Interviewer: The site on glucose 1-dehydrogenase 1 from Candidatus Nitrosocosmicus franklandus mixes greasy helical surfaces with charged side chains and loop backbone. How does a binder cover the nonpolar parts without leaving polar groups stranded from water?

The target is: MDMNIQQTSNESDNMAPSGKVAVVTGSSKGIGRAIALSFAKAESSEYSAIVINSRKIEEAEKVVEEIKSISKCEAIAISGDVAKEEDCIKLIEETVKKFNRIDVLVNNAGIQKEIPFTETTLQDWYNIISVDLTGPFVCSREAVKQMKLQKNPTGDV

The starting 66-residue minibinder is: MTDQEYDLMILRSLYYNLKSNAGNYSEEQARLLVEEMVSIFKDDPELEEIARRFGEEIIRAVREKH

Computed backbone of the complex, before any changes:
Amino acid sequence: MDMNIQQTSNESDNMAPSGKVAVVTGSSKGIGRAIALSFAKAESSEYSAIVINSRKIEEAEKVVEEIKSISKCEAIAISGDVAKEEDCIKLIEETVKKFNRIDVLVNNAGIQKEIPFTETTLQDWYNIISVDLTGPFVCSREAVKQMKLQKNPTGDV
Amino acid sequence: MTDQEYDLMILRSLYYNLKSNAGNYSEEQARLLVEEMVSIFKDDPELEEIARRFGEEIIRAVREKH
């Protein structure tokens, strides 16, 4: 049973740390945005913060404003390209710096369009691996490292 | 949670991401992606076996999108 937030904060308009912190990669549009908005609409207090990620910070900031308009969740935008290991590390580090925890990671960023196998250059292939496999692995590794410190039995990746 | 259970969380995350993007892959690309995913867990036979089973589901999802 979840403890009342009065034990962990002086005053909070339902922003106590008892709610989950979620990160959704590639969440400025499409399915990722829909996932982020659904977390914001979840029954009160399930999610306290939602992190929006996009390569273009301005697009992510628009979704942050949407979340704030429909819920009491905190939300921030963190720019980054999941194909770059340093951006994956930054995404998780900035989330933890802001909210002191991470409970859910949704690896949503992905390659947009099928390229026929015989037309796939090596650079196309490396980009597919980087975005759809290596990026999610790095993000998940960093999220799990933080979850281990939290001793959170219900953390999701 | 044990270290293996955390590693399984990571494996499940990779599986879900590849499966949700199945429409973006040829079957040949998907087979290569699956082998890369499986290789991440090669030092844990139980996780490697689970990864191969997840890989079969990914390939099926790719086929269904074609």
């Amino acid at each position: 049973m979840d403890m009342n937030i009065q034990q962990t904060s002086n005053e909070s308009d339902n922003m106590a740390p008892s709610g989950k912190v979620a990160v959704v990669t590639g969440s400025s549009k499409g399915i990722g945005r829909a996932i982020a908005l659904s977390f914001a609409k979840a029954e009160s207090s399930e999610y306290s913060a939602i992190v929006i990620n996009s390569r273009k910070i301005e697009e992510a900031e628009k979704v942050v404003e949407e979340i704030k308009s429909i819920s009491k969740c905190e939300a921030i935008a963190i720019s980054g390209d999941v194909a770059k290991e340093e951006d994956c590390i930054k995404l998780i580090e900035e989330t933890v710096k802001k909210f002191n925890r991470i409970d859910v990671l949704v690896n949503n960023a992905g390659i947009q369009k099928e390229i026929p196998f015989t037309e796939t250059t090596l650079q196309d292939w490396y980009n597919i691996i980087s975005v759809d496999l290596t990026g999610p692995f790095v993000c998940s590794r960093e999220a799990v490292k933080q979850m281990k410190l939290q001793k959170n039995p219900t953390g999701d990746v | 949670m044990t270290d293996q259970e955390y590693d399984l969380m990571i494996l499940r995350s990779l599986y879900y991401n590849l499966k949700s993007n199945a429409g973006n892959y040829s079957e040949e690309q998907a087979r290569l992606l699956v082998e890369e995913m499986v290789s991440i867990f090669k030092d844990d036979p139980e996780l490697e076996e689970i990864a191969r089973r997840f890989g079969e589901e990914i390939i099926r999802a790719v086929r269904e999108k074609h």

Designer: We can compare each step with the parent, meaning the best design so far. However plausible they sound, the structures and binding effects here are all computed, not measured.

Interviewer: Begin with methionine 9 to isoleucine and glutamate 36 to isoleucine. The binder's Met9 has no stable partner on the target, while its Glu36 lies against target Leu133. Is the variant predicted to bind more strongly or more weakly than the parent?

Designer: More weakly, so the parent stays. Ile9 grazes target Val144 and Ile36 adds target Ile129, but the binder's Leu14 and Met37 both lose target Leu133. That loss may outweigh the gains.

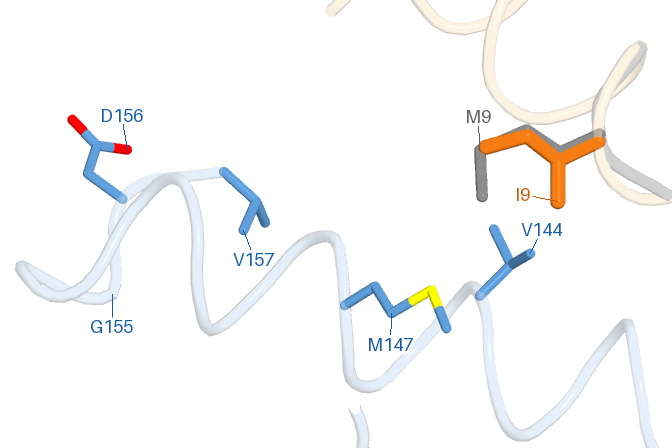
Methionine 9 to isoleucine near target Val144, Met147 and Val157, with the old side chain gray, the new one orange and target residues blue. Each close-up shows one of several predicted models, with close polar atoms joined by dashes; the text follows the consensus of the predictions, so the two can differ.

Interviewer: The binder's Asn21 brushes target Ile111 and Asp132, and its Glu28 rests on target Phe117. Tell me what asparagine 21 to isoleucine with glutamate 28 to aspartate does to predicted affinity.

Designer: Lowers it. Asp28 still reaches target Phe117, and Ile21 now presses on target Asp132. Covering a carboxylate with a side chain that cannot hydrogen-bond may be costly, though either substitution could be responsible.

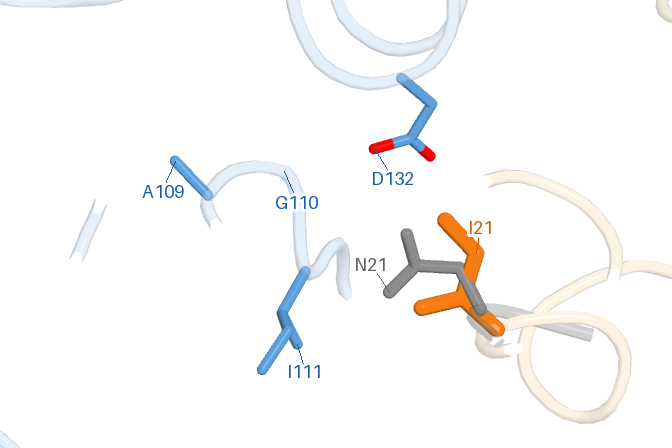
Asparagine 21 to isoleucine, beside target Ile111 and Asp132.

Interviewer: Rate leucine 32 to tyrosine with leucine 33 to isoleucine. Both leucines, in the binder's second helix, touch target Trp125, and Leu33 also meets target Ile128 and Ile129.

Designer: Neutral, by the prediction, so neither is kept. Both new residues hold target Trp125, and Ile33 trades target Ile128 for Leu133. One nonpolar arrangement seems to replace a comparable one.

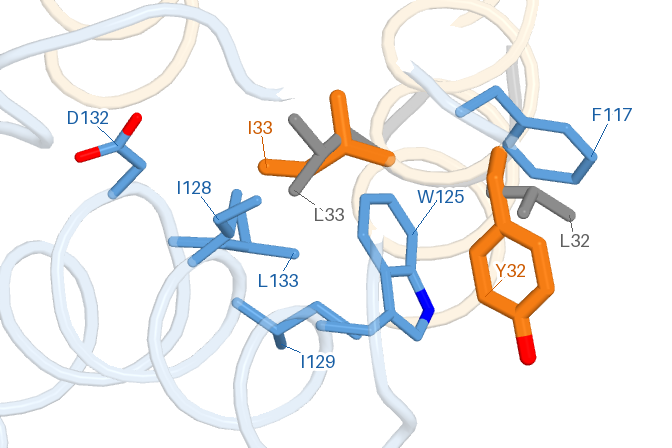
Leucine 32 to tyrosine and leucine 33 to isoleucine, with target Trp125, Ile128, Ile129 and Leu133.

Interviewer: Is aspartate 3 to glutamate with leucine 32 to histidine expected to enhance or reduce affinity? The binder's Asp3 forms a salt bridge with target Lys148, and its Leu32 sits on target Trp125.

Designer: Expected to reduce it. Glu3 keeps the bridge and His32 still meets the tryptophan, so the contacts offer no clear explanation. Histidine may be too polar there.

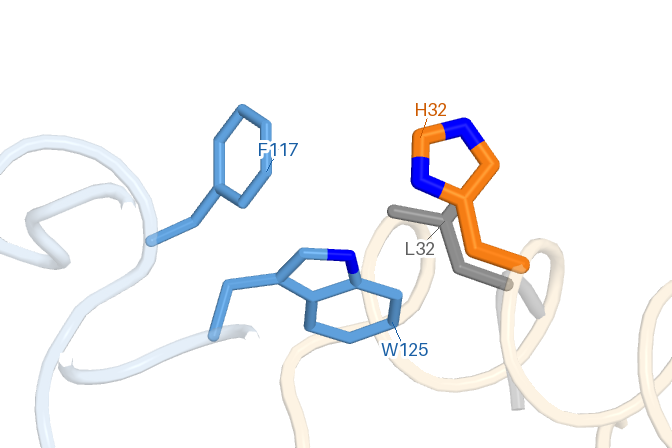
Leucine 32 to histidine, near target Phe117 and Trp125.

Interviewer: Take serine 26 to glycine with leucine 32 to methionine. Ser26, in the loop after the binder's first helix, touches target Phe117, and Leu32 touches target Trp125. Stronger or weaker?

Designer: Predicted to be weaker. Met32 stays on the tryptophan, but Gly26 makes no lasting contact. Removing the side chain may cost packing and also loosen the loop.

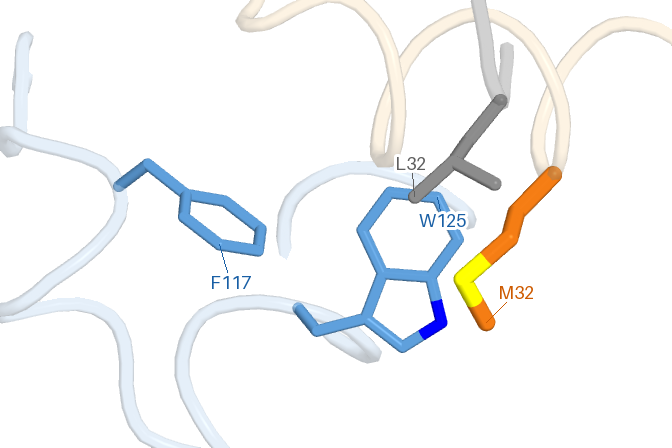
Leucine 32 to methionine, near target Phe117 and Trp125.

Interviewer: Tyr6, in the binder's first helix, lies against target Val144 and Lys148. What does tyrosine 6 to phenylalanine do to affinity, together with leucine 32 to isoleucine at the contact with target Trp125?

Designer: It lowers predicted affinity sharply. The binder has no reliable placement, so there are no new contacts to read. The lost hydroxyl could matter, as could a beta-branched residue in the helix.

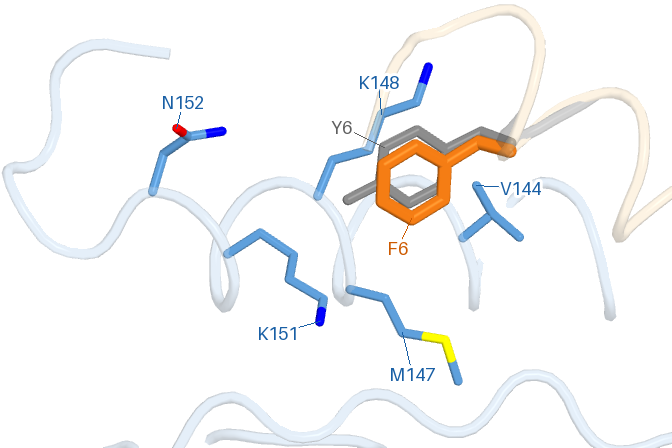
Tyrosine 6 to phenylalanine, with target Val144, Met147 and Lys148.

Interviewer: Rate tyrosine 6 to methionine with serine 26 to glutamate. The tyrosine covers target Val144 and Lys148, and the serine meets target Phe117.

Designer: Most likely harmful to modelled binding. Met6 keeps both partners and adds target Lys145, but the binder's Ile10 exchanges target Val144 for Arg141. Glu26 hydrogen-bonds to the backbone of target Phe117, yet sits close to target Glu114. Charge repulsion or the shifted packing could explain the loss.

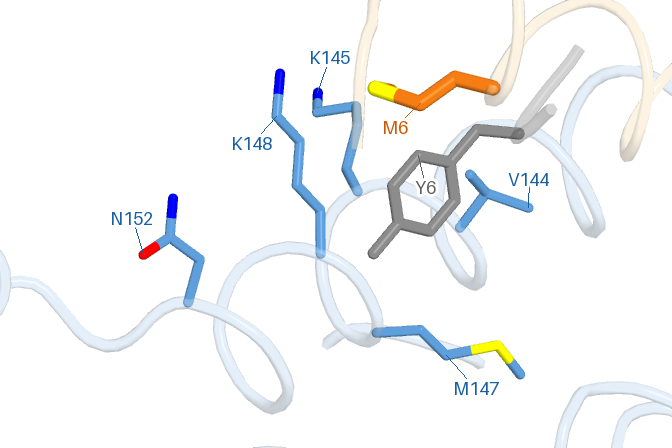
Tyrosine 6 to methionine, with target Val144, Lys145 and Lys148.

Interviewer: The binder's Ser13 hydrogen-bonds to target Asn107, and its Leu18 leans on target Asp132. Should serine 13 to alanine with leucine 18 to valine be enhancing or reducing?

Designer: Expected to be reducing. Ala13 only skims target Asn107 and Ser140, and Val18 hardly reaches target Asp132 and Leu133. Packing gained elsewhere apparently fails to repay what the shorter side chains give up.

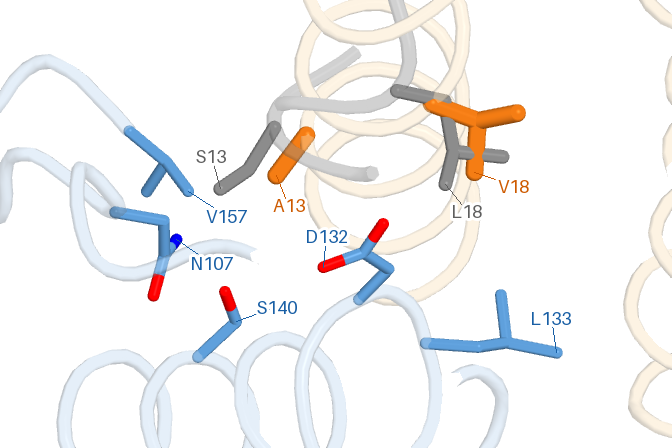
Serine 13 to alanine and leucine 18 to valine, with target Asn107, Asp132, Leu133 and Ser140.

Interviewer: Consider tyrosine 6 to glutamate with isoleucine 10 to histidine. The old residues share target Val144, with the tyrosine also on target Lys148 and the isoleucine on target Phe137 and Ser140. Stronger or weaker than the parent?

Designer: Far weaker in the prediction, with no dependable bound arrangement. Putting polar groups on neighboring helical turns probably spoils a largely hydrophobic contact, even with a lysine near the glutamate.

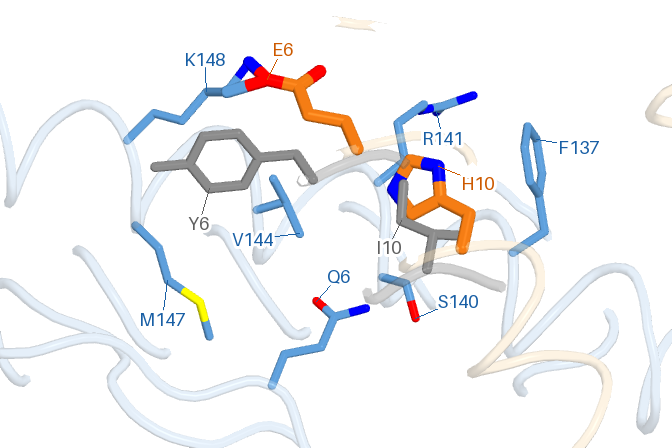
Tyrosine 6 to glutamate and isoleucine 10 to histidine, with target Phe137, Ser140, Val144 and Lys148.

Interviewer: Tell me what tyrosine 6 to aspartate with asparagine 21 to valine does to computed affinity. The tyrosine rests on target Val144 and Lys148, while the asparagine grazes target Ile111 and Asp132.

Designer: Lowers it greatly, and the binder's position is again uncertain. Aspartate is probably too short and polar to replace the ring, though the valine may contribute. The starting design remains the parent.

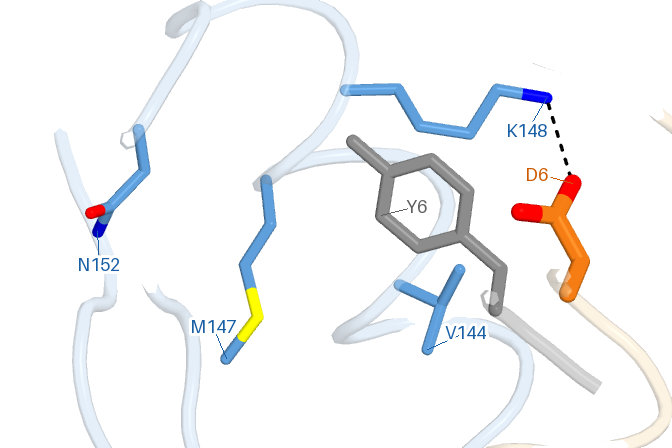
Tyrosine 6 to aspartate, with target Val144, Met147 and Lys148.

Interviewer: Rate glycine 23 to alanine with methionine 37 to tyrosine. Gly23, late in the binder's first helix, lightly touches target Glu114, and Met37, in its second, contacts target Leu133.

Designer: Predicted to be beneficial, and both enter the parent. Ala23 and Tyr37 keep the same partners, so the contacts do not explain the gain. Alanine may steady the helix, or the ring may cover the leucine better.

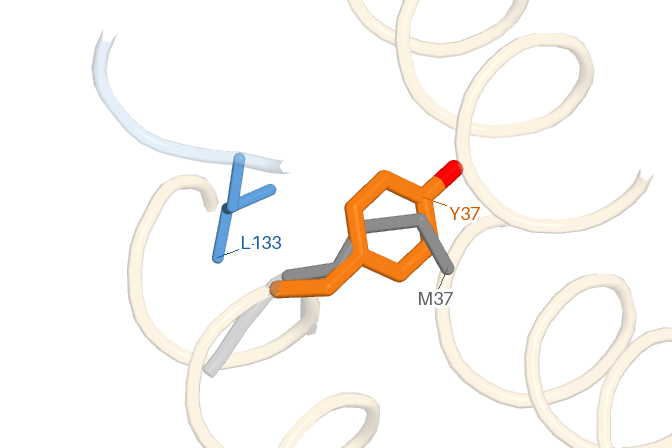
Methionine 37 to tyrosine, beside target Leu133.

Interviewer: In this parent, Met9 just reaches target Val144 and Ser26 just reaches target Phe117. Is methionine 9 to isoleucine with serine 26 to valine expected to enhance or reduce affinity?

Designer: Expected to reduce it, so both are dropped. Val26 settles against target Glu114 and Phe117, Ile9 meets target Ile5, and the binder's His66 hydrogen-bonds to target Glu114. The added contacts leave the decline unexplained.

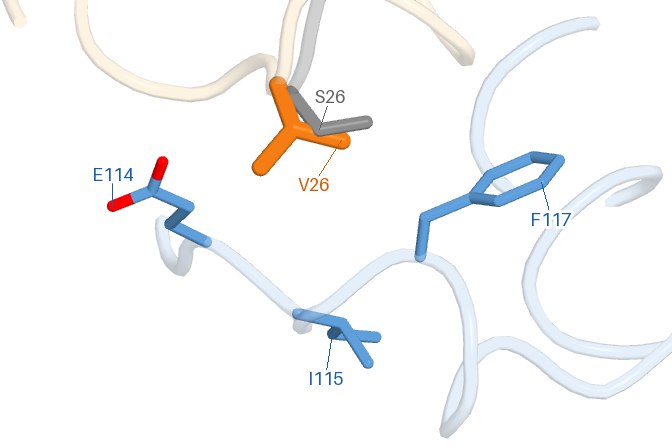
Serine 26 to valine, with target Glu114, Ile115 and Phe117.

Interviewer: The binder's Asn24 hydrogen-bonds to the backbone of target Ile111, and its Gln29 to target Thr120 and the backbone of Ile115. Does asparagine 24 to tyrosine with glutamine 29 to methionine give a stronger or weaker binder?

Designer: Stronger, as modelled, and both carry forward. The hydrogen bonds go, but Tyr24 lies along target Gln112 and Lys113, and Met29 fits among target Phe117, Thr120 and Ile128. Burying nonpolar surface may be worth more here than hydrogen bonds that compete with water, although neither substitution can take the credit alone.

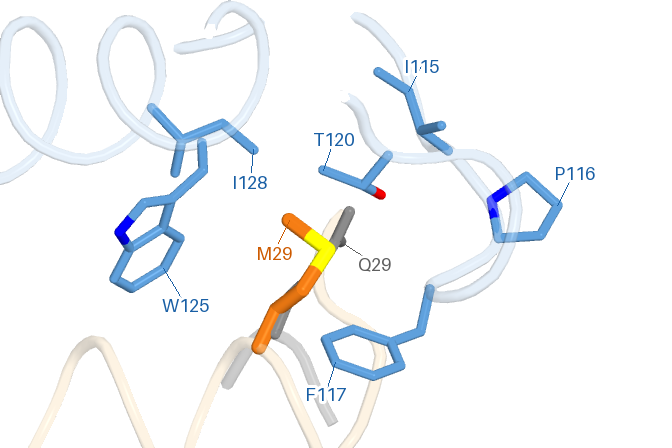
Glutamine 29 to methionine, with target Ile115, Phe117, Thr120 and Ile128.

Interviewer: What does glutamate 36 to tyrosine do to predicted affinity on its own? The glutamate now makes only glancing contact with target Trp125, Ile129 and Leu133.

Designer: Lowers it greatly, so the glutamate stays. Tyr36 does pack against target Trp125 and Ile129, which makes the cause unclear. Isoleucine here also belongs to a losing pair, so this position may prefer a charged, water-facing side chain.

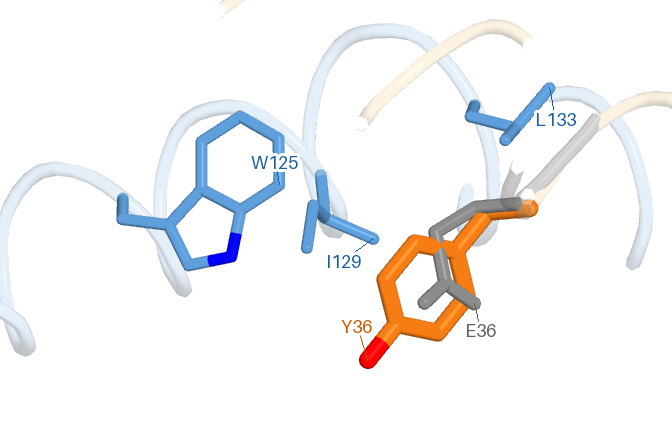
Glutamate 36 to tyrosine, with target Trp125, Ile129 and Leu133.

Interviewer: Rate tyrosine 6 to tryptophan. The tyrosine still lies on target Val144 and Lys148.

Designer: Most likely beneficial to computed binding, and it joins the parent. Trp6 keeps both partners and adds target Met147, while the binder's Met9 gains target Gly155. The larger ring probably covers this patch more fully. Like tyrosine, it combines an aromatic face with a hydrogen-bond donor, which none of the other replacements here does.

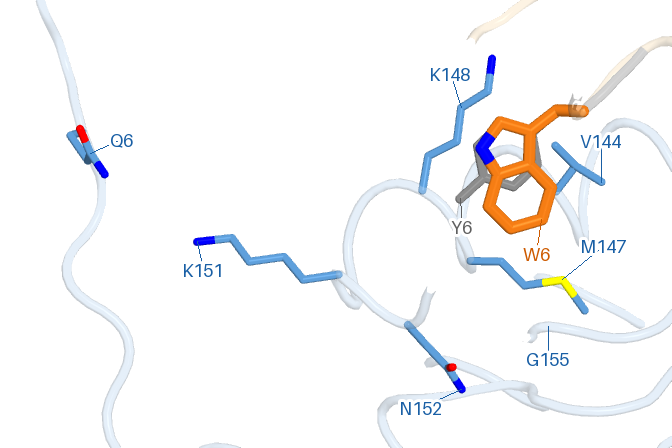
Tyrosine 6 to tryptophan, with target Val144, Met147, Lys148 and Gly155.

Interviewer: Glu46, in the binder's third helix, has no persistent contact with the target. Is glutamate 46 to valine expected to be enhancing or reducing?

Designer: Expected to be neither, and the parent stands. Val46 finds no partner either, presumably because it lies away from the interface.

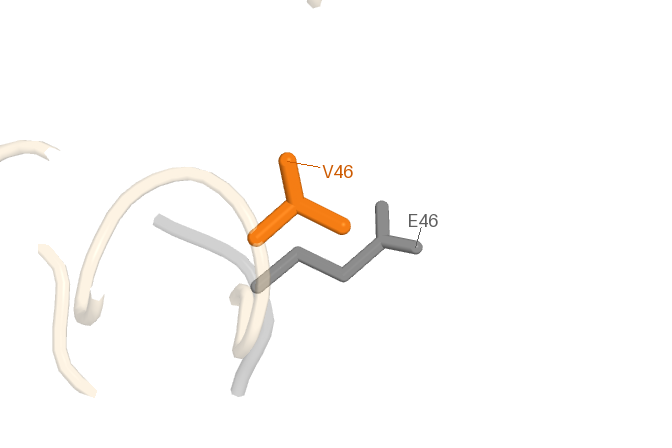
Glutamate 46 to valine, with no target residue close enough to draw.

Interviewer: Now take leucine 33 to isoleucine alone. The leucine touches target Trp125, Ile128 and Ile129. Stronger or weaker?

Designer: Neither, predicted to be about on par, so the leucine stays. Ile33 keeps target Trp125 and Ile129 but loses Ile128, while the binder's Leu18 picks up target Leu133. As in the earlier pairing, either aliphatic shape seems to serve.

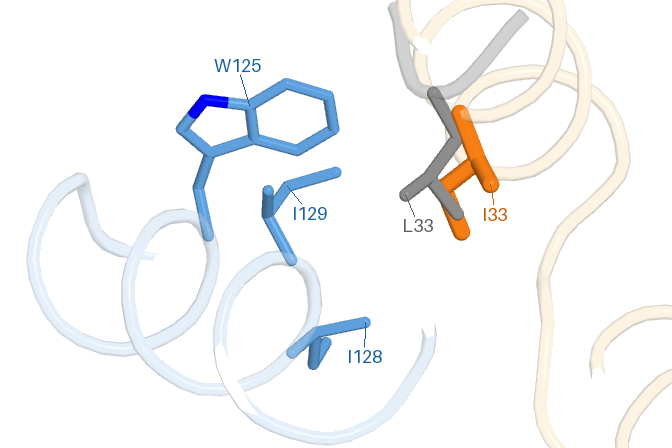
Leucine 33 to isoleucine, with target Trp125, Ile128 and Ile129.

Interviewer: Which design comes out best overall?

Designer: The one carrying Trp6, Ala23, Tyr24, Met29 and Tyr37. It is predicted to bind far better than the start, and its interface is modelled with confidence.

Its sequence is: MTDQEWDLMILRSLYYNLKSNAAYYSEEMARLLVEEYVSIFKDDPELEEIARRFGEEIIRAVREKH

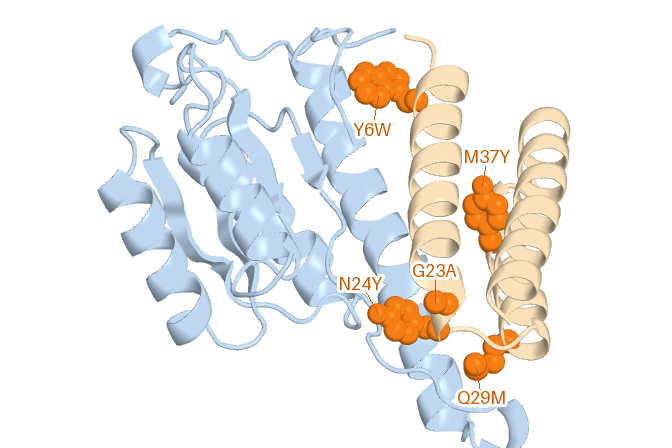
The final complex, with the target pale blue, the binder pale orange and side chains that differ from the start as orange spheres.

Interviewer: What does this target want from a binder?

Designer: The predictions favor two helices with broad nonpolar contact and a few polar anchors. On the first, they favor tryptophan at position 6, against target Val144, Met147 and Lys148, the only gain traced to a single substitution. The binder's aliphatic Ile10 and Leu14 continue that face toward target Leu133 and Phe137.

On the second helix, they favor hydrophobic residues at 32 and 33 against target Trp125, with leucine or isoleucine serving at 33. Methionine at 29 is favored jointly with tyrosine at 24, and tyrosine at 37 jointly with alanine at 23. The best design also keeps Asp3 paired with target Lys148, and hydrogen bonds from its Asn17 and Tyr25 to target Asp132, the former to the backbone.

The clearest thing the predictions disfavor is tyrosine in place of glutamate at 36. Paired substitutions also argue, less directly, against acidic residues, phenylalanine or methionine at 6, histidine at 10, isoleucine at 9, beta-branched hydrophobics at 21, shortening 13 and 18, and glycine, glutamate or valine at 26. Several of these variants gain contacts and still lose predicted affinity, so an added contact is not reason enough to keep a substitution.